Researcher: The target is bacterial ribosomal RNA large subunit methyltransferase E: MKYSKVTKFFKPGMTIVDLGAAPGGWSQYAVTQIGNTGRIIACDLLPMDPIVGVDFLQGDFRDELVLKALLERVGDSKVQVVMSDMAPNMCGTPAVDIPRAMYLVELALGMARDVLAPGGSFVVKVFQGEGFDEYLREIRSLFTKVKVRKPDSSRAVRVKCIL

The starting minibinder, our first baseline, has 64 residues: PPRSQLRYVVALMPSPEGNLPAAPPEEDEDENDEYDDYEGDTASQRQILEEGFELMEELDERYR

The two are predicted to dock like this:
């Protein structure tokens, strides 16, 4: 498929933050679209092979020092996209997994609130469950347009597990 | 099952044309009117939203 179909979401020169970036799929695609005048600041607990144009920090986003390091790498840049595919270590028990996942996406929203420029986009994978409706309400209070969709049910979804 | 509970969310900050709060008077409930709130450059916003979802679907299918 021609890359020209993604000409509004990723544009040359953008600065993008990629939370939960490993193994690098989102960053790898995004870097080809934003060109050498753009940059990606990426973070994951897991390692990721180096990608030219991607400034990767391996660390736990829940760690205050990691967050500070990411904010310093962003600096004064105008960020156009914050995208998050962070997930906790899934133990298979929803009553434990859902709250852990919600905590991570709240942190991602916090970063988006802190760094997104006017007109910027926040993209996040979130599990339905306790806290989800309140999370959406918070997003809707900060953003002008908010859309929610279920993944295509005809295919398996890769849930990122950090064991 | 994690897939039945997974949701993709795409959210847009206020537009750079710039009047953030001239926020639509009192309505502004995005919950079920994602296609009904055409104000200003909505076609462009719709394209951004669709591309965001397409990206999420594409990359979830590929786990590279």
């Amino acid at each position: 498929m021609k890359y020209s179909k993604v000409t509004k979401f990723f544009k040359p020169g953008m600065t993008i933050v990629d939370l939960g970036a490993a193994p690098g799929g989102w960053s790898q695609y995004a870097v080809t679209q934003i060109g050498n005048t753009g940059r990606i600041i990426a973070c994951d607990l897991l390692p990721m092979d180096p990608i030219v144009g991607v400034d990767f920090l391996q660390g736990d986003f829940r760690d205050e020092l990691v967050l500070k390091a990411l904010l310093e790498r962003v600096g004064d840049s105008k960020v156009q996209v914050v995208m998050s595919d962070m997930a906790p270590n899934m133990c298979g028990t929803p009553a434990v997994d859902i709250p852990r996942a919600m905590y991570l996406v709240e942190l991602a929203l916090g970063m988006a609130r802190d760094v997104l420029a006017p007109g910027g986009s926040f993209v996040v994978k979130v599990f339905q469950g306790e806290g989800f409706d309140e999370y959406l309400r918070e997003i809707r209070s900060l953003f002008t347009k908010v859309k929610v969709r279920k993944p295509d049910s005809s295919r398996a979804v890769r849930v990122k597990c950090i064991l | 099952p994690p897939r039945s509970q997974l949701r993709y969310v795409v959210a847009l900050m206020p537009s750079p044309e710039g009047n953030l709060p001239a926020a639509p008077p009192e309505e502004d409930e995005d919950e079920n009117d994602e296609y009904d709130d055409y104000e200003g450059d909505t076609a462009s916003q719709r394209q951004i939203l669709e591309e965001g979802f397409e990206l999420m679907e594409e990359l979830d299918e590929r786990y590279r």

Where does it sit?

Modeller: Its first strand, Leu6 to Met13, forms backbone hydrogen bonds with target strands around Phe122 to Val126 and Thr144 to Arg149. Its helix lies against target Phe9, Trp26 and Tyr29, and beside Lys147 and Arg149. All structures and binding effects here are computed predictions, with no experimental measurement behind them.

Researcher: What do Q5H, L6Y and Q47L do in the first trial?

Modeller: They give a predicted loss. In the baseline, binder Gln5 bonds to the target's Gln128 backbone, Leu6 nestles against target Lys125, Phe127, Pro151 and Val157, and Gln47 touches target Lys8. The variant cannot be placed reliably, so the cause is unclear.

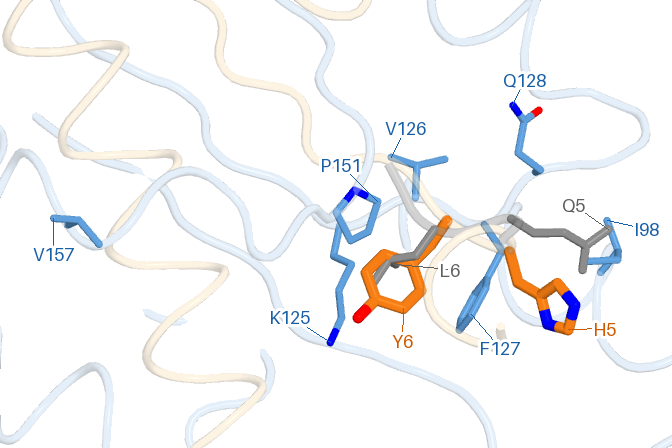
L6Y and Q5H near target Lys125, Phe127 and Gln128, with old side chains gray, new ones orange and target residues blue. The close-ups each come from a single predicted structure, whose polar contacts are dashed; some don't hold up in repeat predictions, and the text doesn't count them.

Researcher: And E34D alone?

Modeller: It is predicted to be harmless. Binder Glu34 has no lasting target contact, and the shorter aspartate keeps the charge while only grazing target Arg149. The baseline stays.

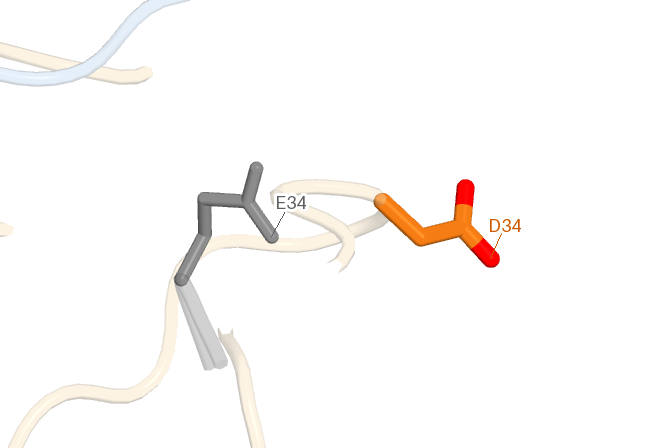
E34D, with the old binder laid onto the new pose and no target residue near enough to draw.

Researcher: What about M13P, E34D and Q47A?

Modeller: The predicted loss is large. Binder Met13 normally rests against target Leu116 and Phe143 and bonds to the Gly120 backbone, while binder Gln47 meets target Lys8. No dependable pose emerges, and the blame cannot be assigned to one edit.

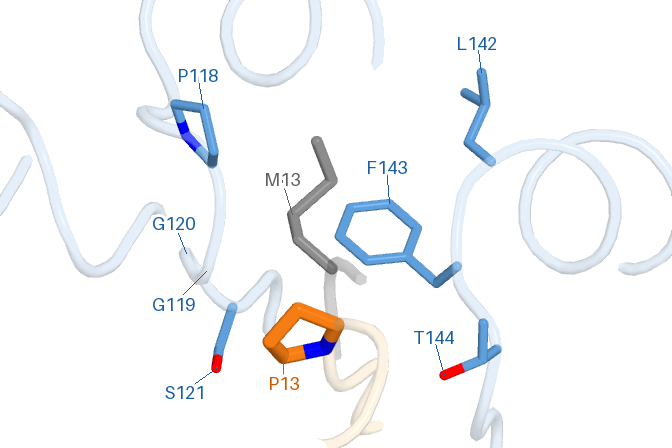
M13P near target Gly119, Gly120 and Phe143.

Researcher: How do L12V, L59F and D60W fare?

Modeller: They are predicted to be harmful. Binder Leu12 contacts target Ser121 and Lys145, Leu59 meets target Trp26, and Asp60 forms a salt bridge with target Lys125. Tryptophan cannot supply that charge, but the new contacts are too uncertain to explain the loss.

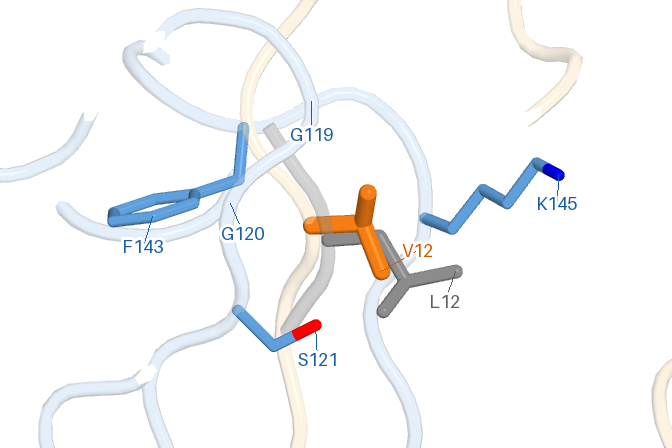
L12V near target Ser121 and Lys145.

Researcher: What happens with Q5K and D60E?

Modeller: The prediction hardly moves, so neither is kept. Binder Lys5 retains the backbone bond to target Gln128, and Glu60 retains the salt bridge to target Lys125 while no longer crowding the target's acidic Asp85. Preserving those bonds may explain the tolerance.

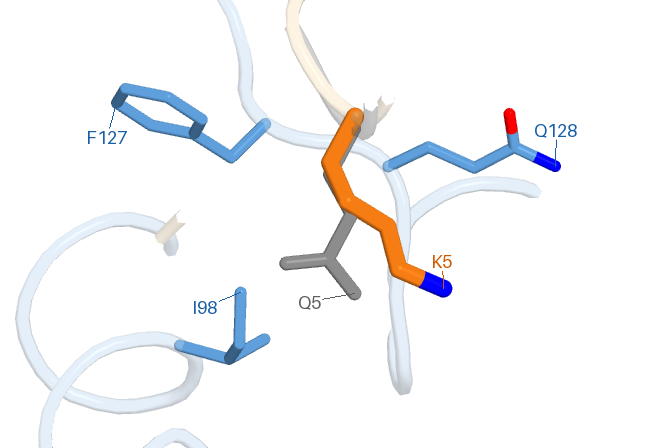
Q5K near target Phe127 and Gln128.

Researcher: And G18D with E50R?

Modeller: This is a predicted gain, and both edits enter the baseline. Binder Asp18 brushes target Thr144, where glycine has no regular contact. Binder Arg50 gives up the salt bridge from Glu50 to target Arg149 and finds no stable partner. These contacts do not explain the gain.

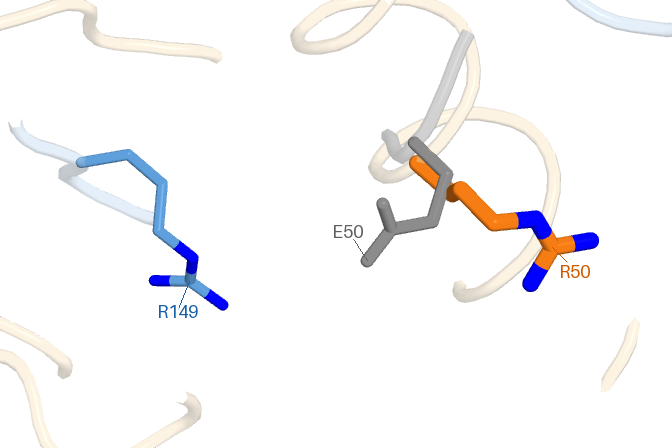
E50R near target Arg149.

Researcher: What comes of D36S, D41A and F53A?

Modeller: Together they are predicted to be helpful, and all are carried forward. Binder Ser36 hydrogen-bonds to target Lys147, replacing aspartate's bonds to target Val148 and Arg149. Binder Ala41 trades salt bridges with target Lys145 and Lys147 for packing against Lys145. Binder Ala53 still touches target Lys147 and Arg149 but no longer Val148. Smaller side chains may let the binder settle better against this strand, though no edit is tested alone.

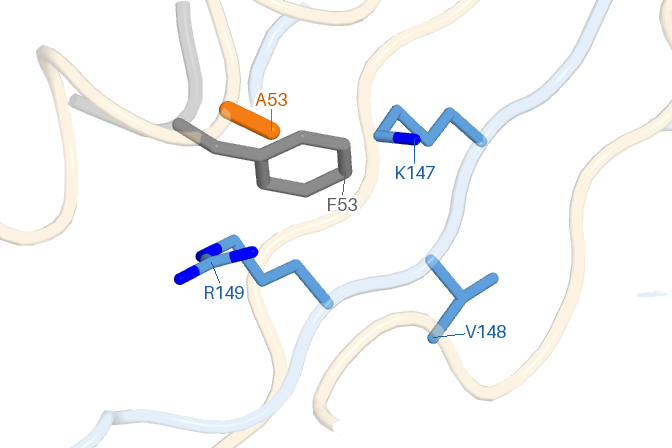
F53A near target Lys147, Val148 and Arg149.

Researcher: How about E31Q and A41T?

Modeller: They are predicted to be neutral and are not kept. Binder position 31 has no steady partner either way, and Thr41 leans on target Lys145 much as alanine does.

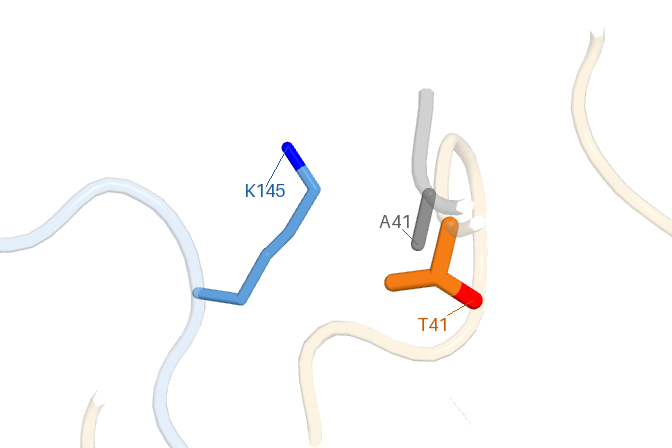
A41T near target Lys145.

Researcher: What does M13P do alongside Y35D?

Modeller: The pair is predicted to be harmless, leaving the baseline as it is. Binder Pro13 still contacts target Leu116, Gly120 and Phe143, but loses methionine's backbone bonds to Gly119 and Gly120. Binder Asp35 forms a salt bridge with target Arg140, giving up tyrosine's contacts with target Val146 and Val148. Proline can therefore be tolerated at position 13, although one edit may offset the other.

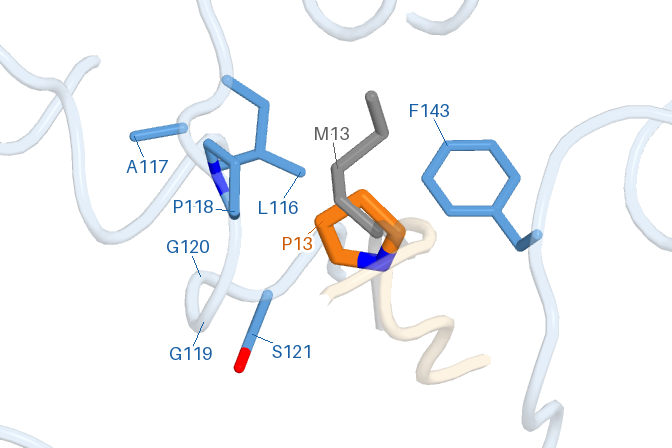
M13P near target Leu116, Gly120 and Phe143.

Researcher: And V9A by itself?

Modeller: It brings a predicted gain and joins the baseline. Binder Ala9 keeps the backbone bond to target Val124 but sheds valine's packing against Val124, Phe132 and Val148. Meanwhile, binder Arg7 gains a hydrogen bond to target Gln128, and Met56 reaches target Lys125. Valine usually suits a strand, but its branched side chain may be too bulky here for its neighbours to seat well.

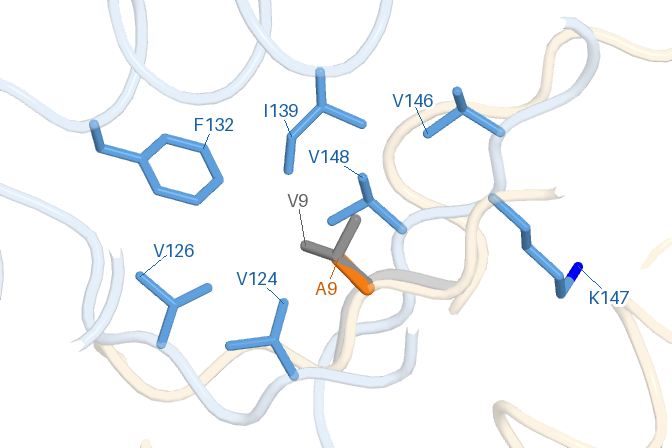
V9A near target Val124, Phe132 and Val148.

Researcher: What follows from Q5E, E34D and D37P?

Modeller: A large predicted loss follows. Binder Glu5 keeps its backbone bond to target Gln128, but positions 34 and 37 lose theirs to target Val148 and Val146, and the binder shifts. Proline lacks a backbone amide hydrogen, so disrupted pairing of the binder's second strand is plausible, though D37P is not isolated.

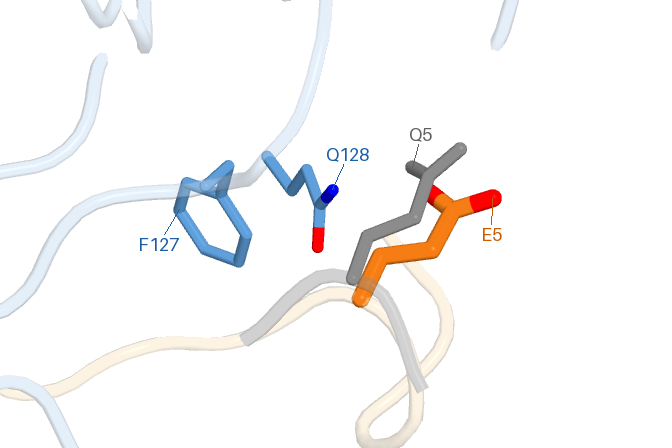
Q5E near target Phe127 and Gln128.

Researcher: What about V10W with M13T?

Modeller: They are predicted to be very harmful. Binder Val10 lies against target Val123 and bonds to the Lys147 backbone, while binder Met13 covers the patch around target Leu116 and Phe143. Tryptophan might crowd the first spot and threonine underfill the second, but there is no trustworthy pose to confirm either.

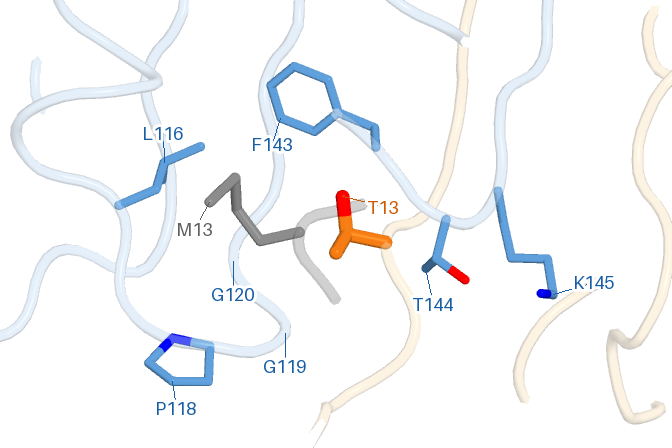
M13T near target Leu116 and Phe143, with the variant laid onto the earlier design's pose.

Researcher: How does the trial of D18T, A53D and L59Y turn out?

Modeller: It shows a large predicted loss. In the baseline, binder Asp18 now hydrogen-bonds to target Thr144, a contact threonine loses. Binder Asp53 adds a salt bridge to target Arg149, while Tyr59 keeps leucine's contact with target Trp26 but loses Tyr29. Any of these edits could contribute, and the added charge pair does not rescue the combination.

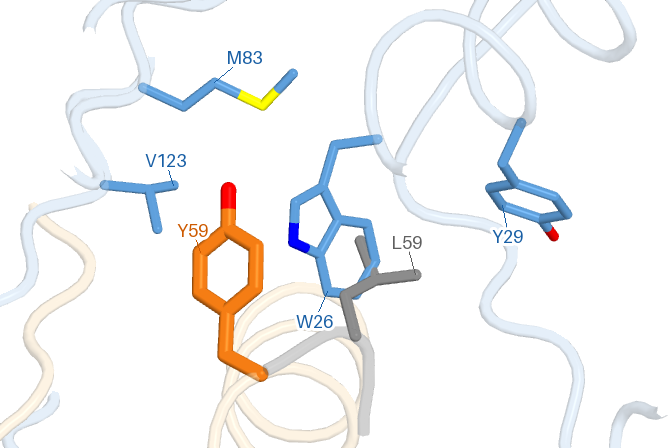
L59Y near target Trp26 and Tyr29.

Researcher: And N32E with E61Y?

Modeller: No real change is predicted, and the baseline stands. Binder Glu32 loses asparagine's backbone bond and packing with target Lys150. Binder Tyr61 rests against target Arg155, which glutamate scarcely reaches. The effects may cancel, or both may be small.

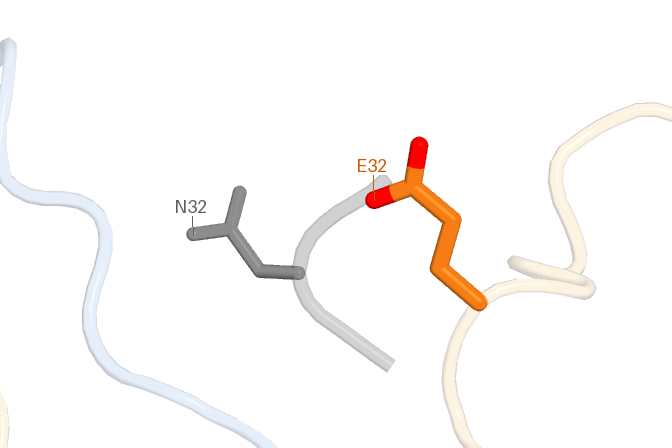
N32E, with the old binder laid onto the new pose and no target residue near enough to draw.

Researcher: What does E54D do?

Modeller: It is predicted to be harmless, but is not adopted. The shorter binder side chain switches its salt bridge from target Lys5 to Arg149, suggesting that either basic partner serves.

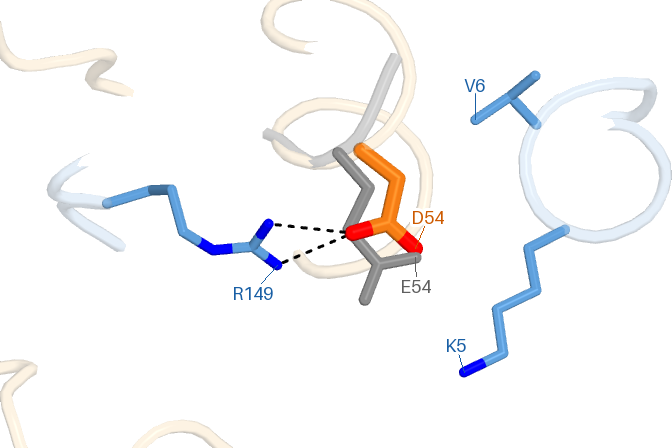
E54D near target Lys5 and Arg149.

Researcher: How about L6Y with A9V?

Modeller: The result is a predicted loss. Binder Tyr6 keeps leucine's contacts with target Lys125 and Phe127 but loses Pro151. Binder Val9 regains its packing, while the links from binder Arg7 to target Gln128 and from binder Met56 to target Lys125 disappear. That fits a preference for alanine at position 9, though tyrosine may contribute too.

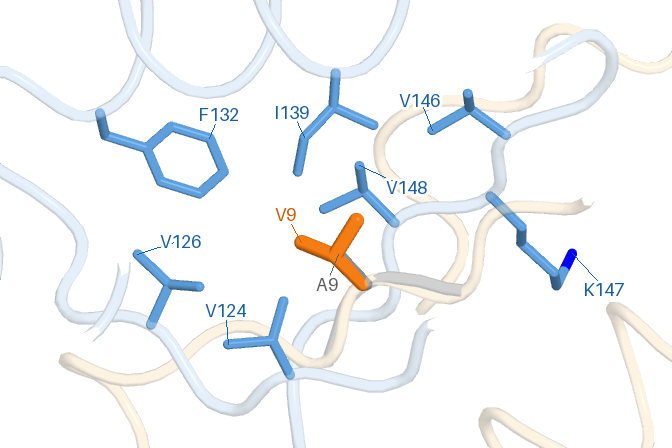
A9V near target Val124, Phe132 and Val148.

Researcher: And P2L, M13H and D18F?

Modeller: These are predicted to be strongly harmful. Binder Leu2 settles against target Met90 and Phe127 as binder Pro1 loses those same contacts. Binder His13 keeps the backbone bonds and adds a hydrogen bond to target Leu116, while Phe18 loses aspartate's hold on target Thr144. That lost bond, or a polar ring on a largely nonpolar patch, might be responsible.

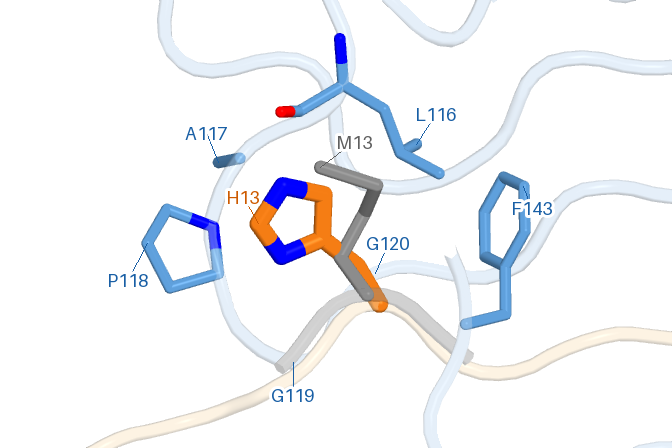
M13H near target Leu116, Pro118 and Phe143.

Researcher: Which design is best overall?

Modeller: The baseline carrying V9A, G18D, D36S, D41A, E50R and F53A, with a large predicted gain over the start and a confidently modelled interface: PPRSQLRYAVALMPSPEDNLPAAPPEEDEDENDEYSDYEGATASQRQILREGAELMEELDERYR

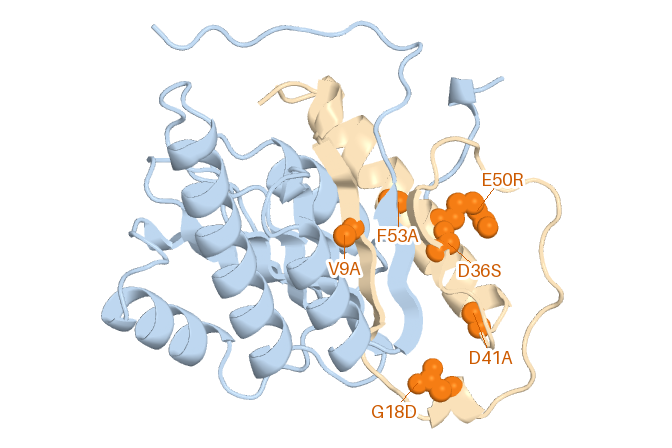
The final complex, with the target pale blue, the binder pale orange and side chains that differ from the start as orange spheres.

Researcher: What does this target want from a binder?

Modeller: The predictions favor backbone pairing along binder residues 5 to 14, supported by Glu34 and Asp37 against target Val148 and Val146. The clearest side-chain preference is for small alanine over valine at binder position 9.

The favored design also keeps nonpolar contacts: Leu6 on target Phe127 and Pro151, Val10 on target Val123, Met13 on target Leu116 and Phe143, and helix residues Leu55, Met56 and Leu59 on the target's aromatic patch of Phe9, Trp26 and Tyr29. Combined edits suggest aspartate at binder position 18, beside target Thr144, and small residues at 36, 41 and 53. Either acidic residue appears acceptable at binder positions 54 and 60, but more salt bridges do not reliably improve predicted binding.

The predictions disfavor combinations that put proline at binder position 37, aromatic bulk at 6, 10 or 59, or threonine or histidine at 13, or that replace Asp18. Each of those warnings rests on edits made together.